Mutating a nanobody against an archaeal PhoU domain

The target is a PhoU domain-containing protein from a Candidatus Bathyarchaeota archaeon: MTLSDLEDMPSIIKEMGEKALKMISLSITSLRTHDSQLAEKVAQMEKEVDEMYFDFLDKLIEKANITIKCAVSSILIVRYLERIADHATYICESIIYIVTGQKVILR

The binder is a 112-residue nanobody, which starts as: EVQLVESGGGLVQAGGSLRLSCVASGISFRYNTMAWYRQPPGNERDWVATIRLRKPEYADSVKGRFTVSRDNAKNTLYLQMNSLEPEDTATYYCWDDFYEIWGQGTLVTVSS

The site is a helical surface rich in charged side chains, including the target's Glu18, Lys19, Lys22, Lys41, Glu48, Glu51 and Asp55, with Met45 and Met52 among them. Numbering runs sequentially along each chain and follows no antibody scheme. Every structure and outcome here is computed, and none is measured. Each mutant is compared with the working design, the best so far, which at first is the starting nanobody.

We begin in the binder's CDR3 with phenylalanine 98 to isoleucine and tyrosine 99 to phenylalanine, a pair predicted to destabilize the complex greatly. Phe98 lies against the target's Glu18, Lys19, Lys22 and Met45, with a backbone hydrogen bond to Lys22, while Tyr99 only grazes Glu18. The mutant cannot be placed reliably, and we cannot separate the two effects.

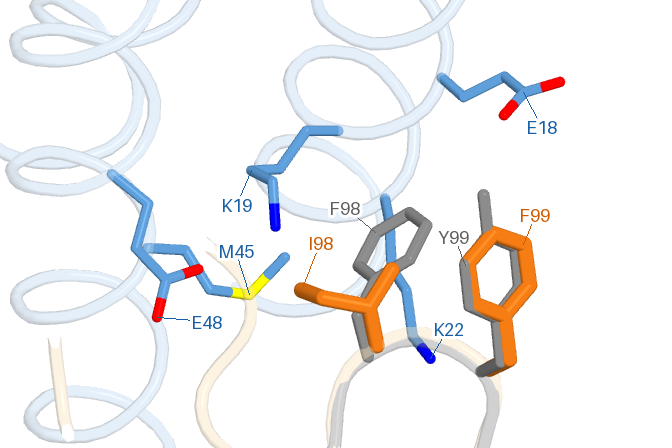
Phenylalanine 98 to isoleucine and tyrosine 99 to phenylalanine, overlaid on the earlier pose, with old side chains gray, new ones orange, and target Glu18, Lys19, Lys22, Met45 and Glu48 blue. Throughout, dashed lines are the polar contacts of just the one model drawn; the text counts only contacts that most of the models share.

Phenylalanine 98 to leucine, on its own, is predicted to destabilize the complex. Again the pose is uncertain. Leucine is also hydrophobic, so the inference is that methionine and the long lysine stems favor a broad, flat ring.

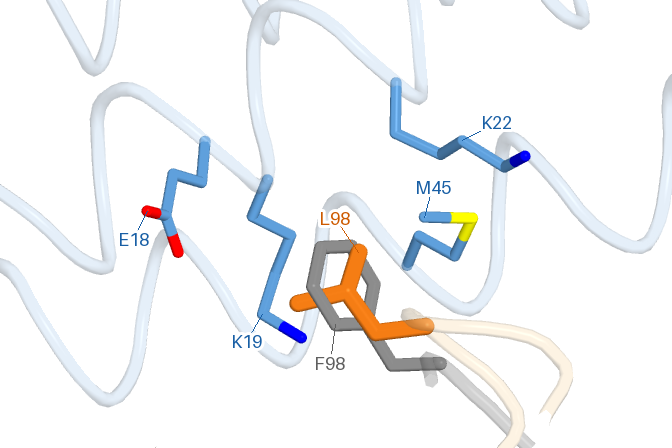
Phenylalanine 98 to leucine, with target Glu18, Lys19, Lys22 and Met45.

Next come tyrosine 31 to valine and phenylalanine 98 to glutamine, with a large predicted destabilization. Tyr31, in CDR1, covers the target's Glu51 and Met52 and both packs against and hydrogen-bonds to Asp55. Both aromatic rings go at once, and no dependable pose emerges.

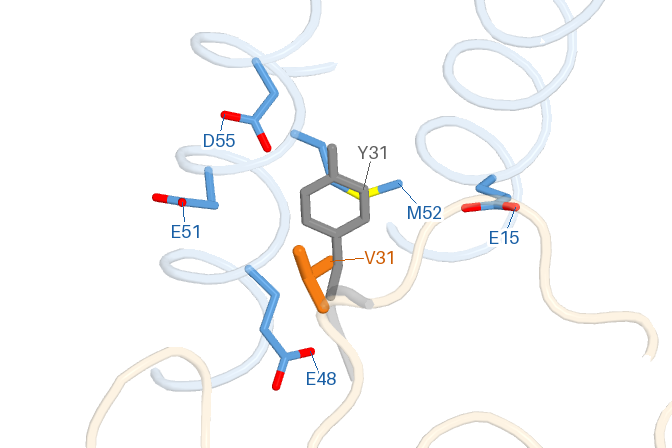
Tyrosine 31 to valine, overlaid on the earlier pose, with target Glu48, Glu51, Met52 and Asp55.

Tyrosine 31 to serine with threonine 33 to aspartate is also predicted to destabilize the complex severely. The binder's Thr33 hydrogen-bonds to the target's Glu48 through side chain and backbone. Aspartate might repel that glutamate, and serine lacks tyrosine's reach, but without a trustworthy pose these remain guesses.

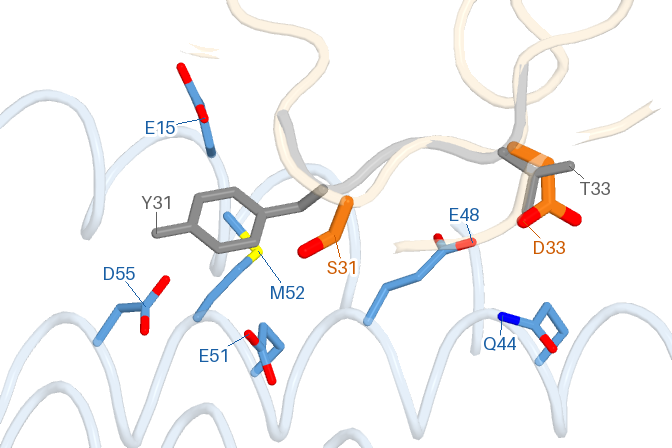
Tyrosine 31 to serine and threonine 33 to aspartate, overlaid on the earlier pose, with target Glu48, Glu51, Met52 and Asp55.

Combining asparagine 32 to valine with tyrosine 99 to arginine is predicted to destabilize the complex sharply. The binder's Asn32 hydrogen-bonds to the target's Lys19, which a valine side chain cannot do. The mutant's placement is unresolved, and either mutation could be responsible.

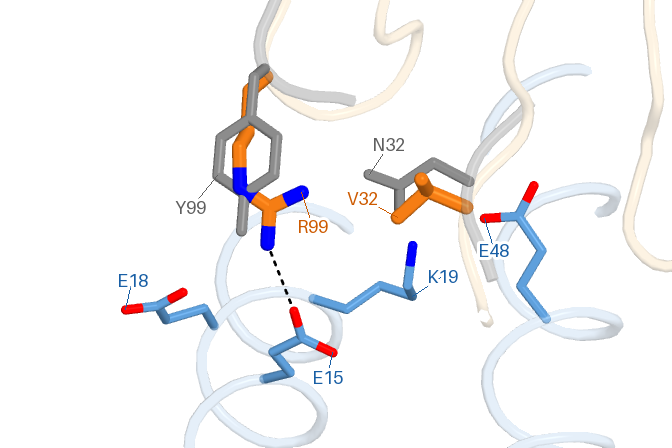
Asparagine 32 to valine and tyrosine 99 to arginine, with target Glu15, Glu18, Lys19 and Glu48.

Isoleucine 27 to phenylalanine, in CDR1, is predicted to stabilize the complex. Neither side chain makes lasting contact with the target, so the contacts do not explain the gain. This mutant becomes the working design.

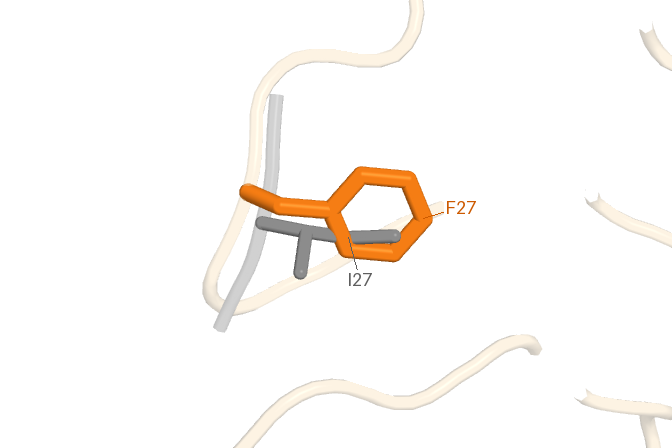
Isoleucine 27 to phenylalanine, with no target residue near enough to draw.

With asparagine 32 to aspartate and threonine 33 to glutamate, predicted stability is about unchanged. The binder, however, sits differently. In place of the hydrogen bonds to the target's Lys19 and Glu48, Asp32 forms a salt bridge with Lys59, close to the like charge of Asp55, and Glu33 touches and hydrogen-bonds to Ser11. We keep the working design.

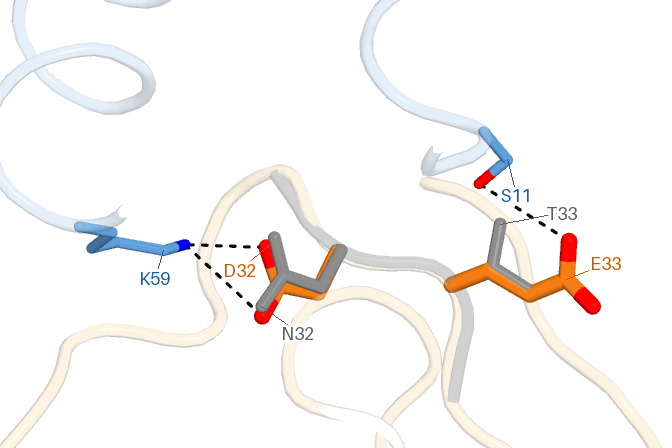
Asparagine 32 to aspartate and threonine 33 to glutamate, with the old binder overlaid on the new pose and target Ser11 and Lys59.

In CDR2, leucine 53 to glycine is predicted to destabilize the complex. Leu53 rests on the target's Lys47, Glu48 and Glu51, whereas glycine holds no steady contact. The binder's Arg54 also loses its salt bridge to Glu51, suggesting that leucine helps seat the loop.

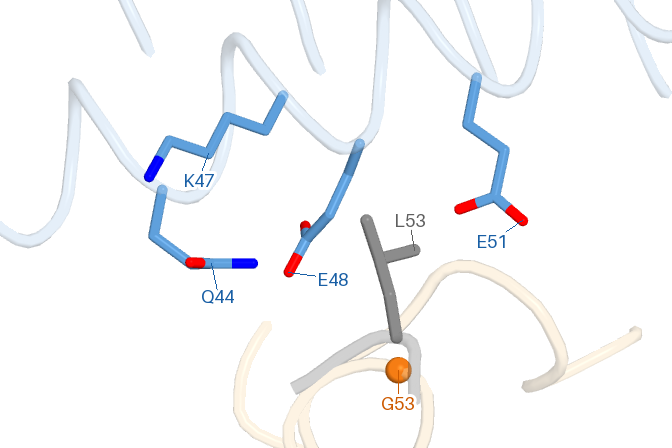
Leucine 53 to glycine, with target Gln44, Lys47, Glu48 and Glu51.

Together, serine 28 to phenylalanine and arginine 52 to lysine are predicted to stabilize the complex. Where Ser28 just brushes the target's Glu15, Phe28 spreads over Asp8, Ser11, Ile12 and Glu15, and its backbone hydrogen-bonds to Glu15. The binder's Lys52 leans on Gln44 as arginine did. The added packing is a plausible cause, though it is not tested alone. Both mutations join the working design.

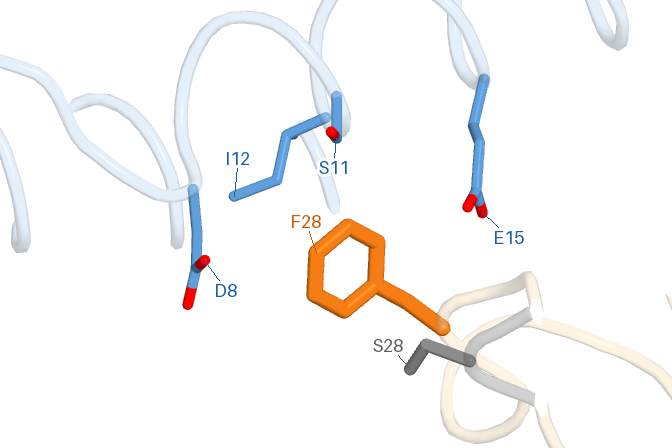
Serine 28 to phenylalanine, with target Asp8, Ser11, Ile12 and Glu15.

Phenylalanine 29 to leucine with arginine 30 to lysine brings a further predicted stabilization. Binder position 29 has no steady target contact before or after. Arg30, which started near the target's like-charged Lys59, by now forms a salt bridge with Asp55, and Lys30 keeps it. The contacts leave this gain unexplained, and we carry both mutations forward.

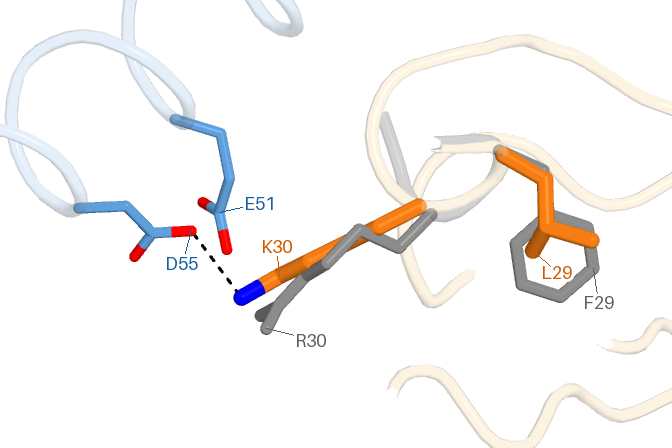
Phenylalanine 29 to leucine and arginine 30 to lysine, with target Glu51 and Asp55.

Back in CDR3, tyrosine 99 to leucine is predicted to destabilize the complex greatly. In the current working design, Tyr99 hydrogen-bonds to the target's Glu18. Leucine has no polar group to offer and makes no lasting contact, so that bond probably matters.

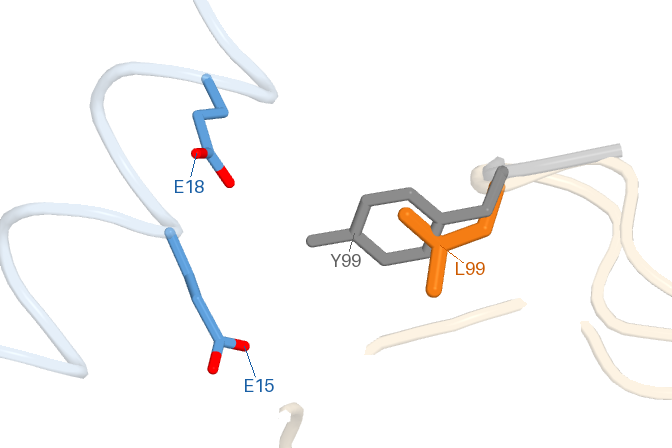
Tyrosine 99 to leucine, with target Glu15 and Glu18.

For leucine 53 to arginine, the prediction is a large destabilization. Despite the nearby glutamates, arginine packs only on the target's Lys47. The binder also loses Thr33's backbone bond to Glu48, Lys52's packing on Gln44 and Arg54's salt bridge to Glu51. This spot seems to suit a compact hydrophobic group lying across the stems of charged residues.

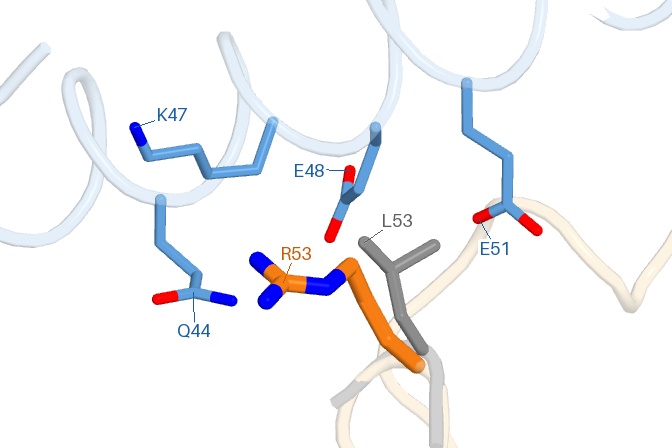
Leucine 53 to arginine, with target Gln44, Lys47, Glu48 and Glu51.

Tyrosine 99 to arginine, now alone, leaves predicted stability essentially level. A salt bridge to the target's Glu18 replaces the hydrogen bond, so either kind of polar partner appears to serve. That casts suspicion on Val32 in the earlier pairing, although the background has since changed. The working design retains tyrosine.

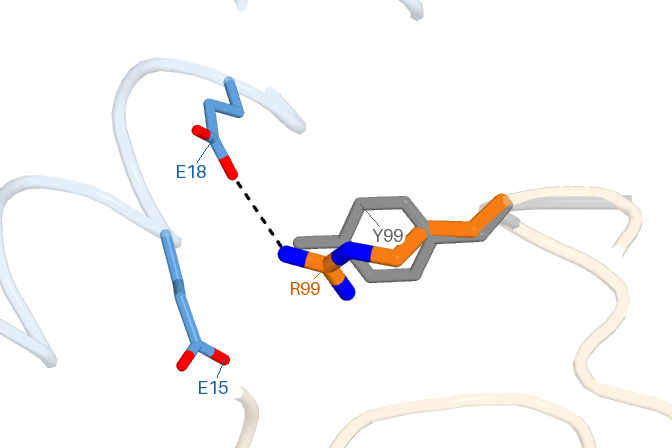
Tyrosine 99 to arginine, with target Glu15 and Glu18.

Aspartate 97 to glutamine with tyrosine 99 to proline is predicted to destabilize the complex heavily. Glutamine lacks the charge for Asp97's salt bridge to the target's Lys41, while proline cannot donate a hydrogen bond to Glu18 and may distort the loop. The pose is too uncertain to tell these explanations apart.

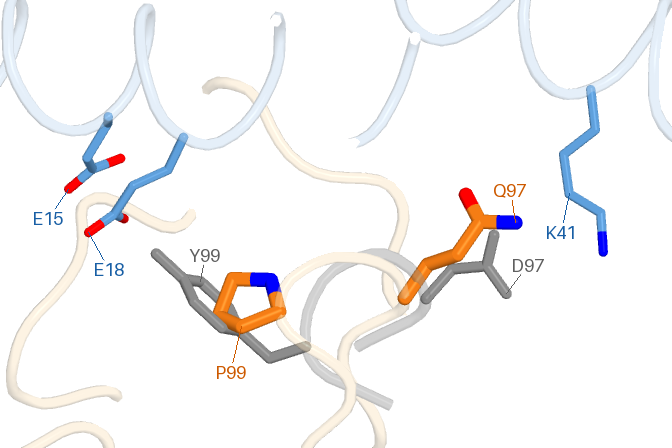
Aspartate 97 to glutamine and tyrosine 99 to proline, with target Glu15, Glu18 and Lys41.

A large destabilization is predicted for tyrosine 31 to asparagine with phenylalanine 98 to leucine. Tyr31, which by now also has a backbone hydrogen bond to the target's Lys19, gives way to a much smaller residue, and no reliable pose is found. Leu98 alone cost less on the starting design, which hints that Tyr31 contributes too.

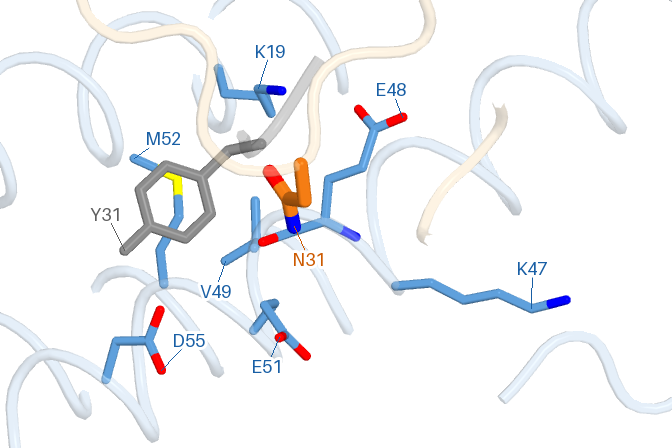
Tyrosine 31 to asparagine, overlaid on the earlier pose, with target Lys19, Glu51, Met52 and Asp55.

Phenylalanine 27 to leucine with leucine 53 to alanine is predicted to destabilize the complex strongly. Either residue at binder position 27 only skims the target's Glu15. Ala53 gives up leucine's packing, and Thr33's backbone bond to Glu48 and Lys52's contact with Gln44 disappear as well. This echoes the glycine mutant, though losing Phe27 may add to the cost.

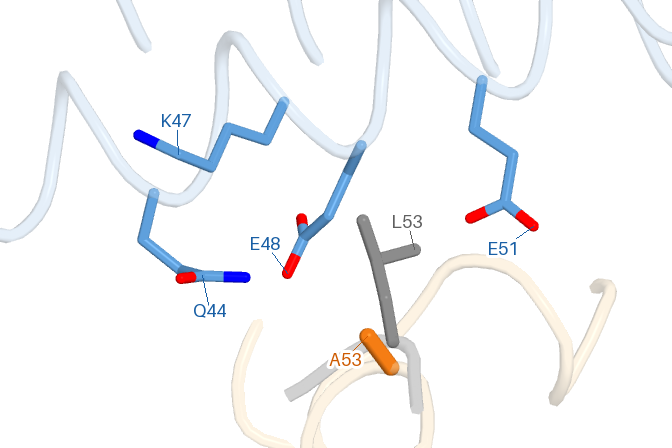
Phenylalanine 27 to leucine and leucine 53 to alanine, with target Gln44, Lys47, Glu48 and Glu51.

The best design overall is therefore the working design carrying Phe27, Phe28, Leu29, Lys30 and Lys52. Its interface is modelled with confidence, and its complex is predicted to be far more stable than the starting one.

Its sequence is: EVQLVESGGGLVQAGGSLRLSCVASGFFLKYNTMAWYRQPPGNERDWVATIKLRKPEYADSVKGRFTVSRDNAKNTLYLQMNSLEPEDTATYYCWDDFYEIWGQGTLVTVSS

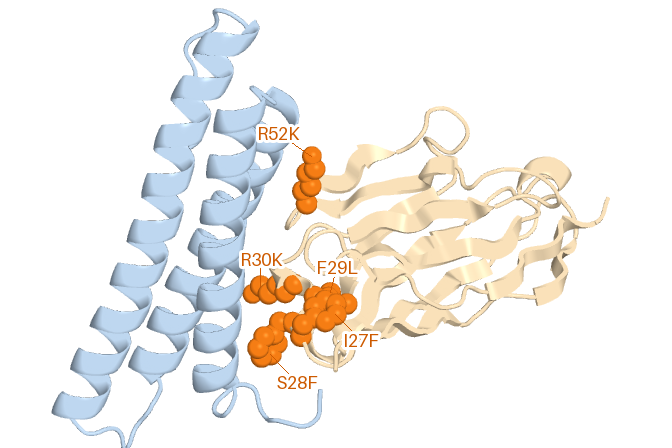
The final complex, with the target pale blue, the binder pale orange, and side chains that differ from the start as orange spheres.

So what does this target want? The predictions favor hydrophobic side chains laid across its charged helices: the binder's Phe98 over Met45 and the neighboring lysines, Leu53 over Lys47, Glu48 and Glu51, and, on evidence from paired mutations, Tyr31 over Met52 and Phe28 over Ile12. They also favor Phe27, and Leu29 together with Lys30, for reasons the contacts do not reveal.

Around that packing, binder position 99 does best with a polar partner for Glu18, either tyrosine or arginine. The favored design also keeps Asn32 and Thr33 hydrogen-bonded to the target's Lys19 and Glu48, basic residues at 30 and 54 facing Asp55 and Glu51, and acidic residues at 97 and 100 facing Lys41 and, for 100, Lys22, though none of these is tested alone. The predictions argue against giving up the rings at 31 and 98, shrinking Leu53 or swapping it for arginine, and putting a nonpolar side chain at 99.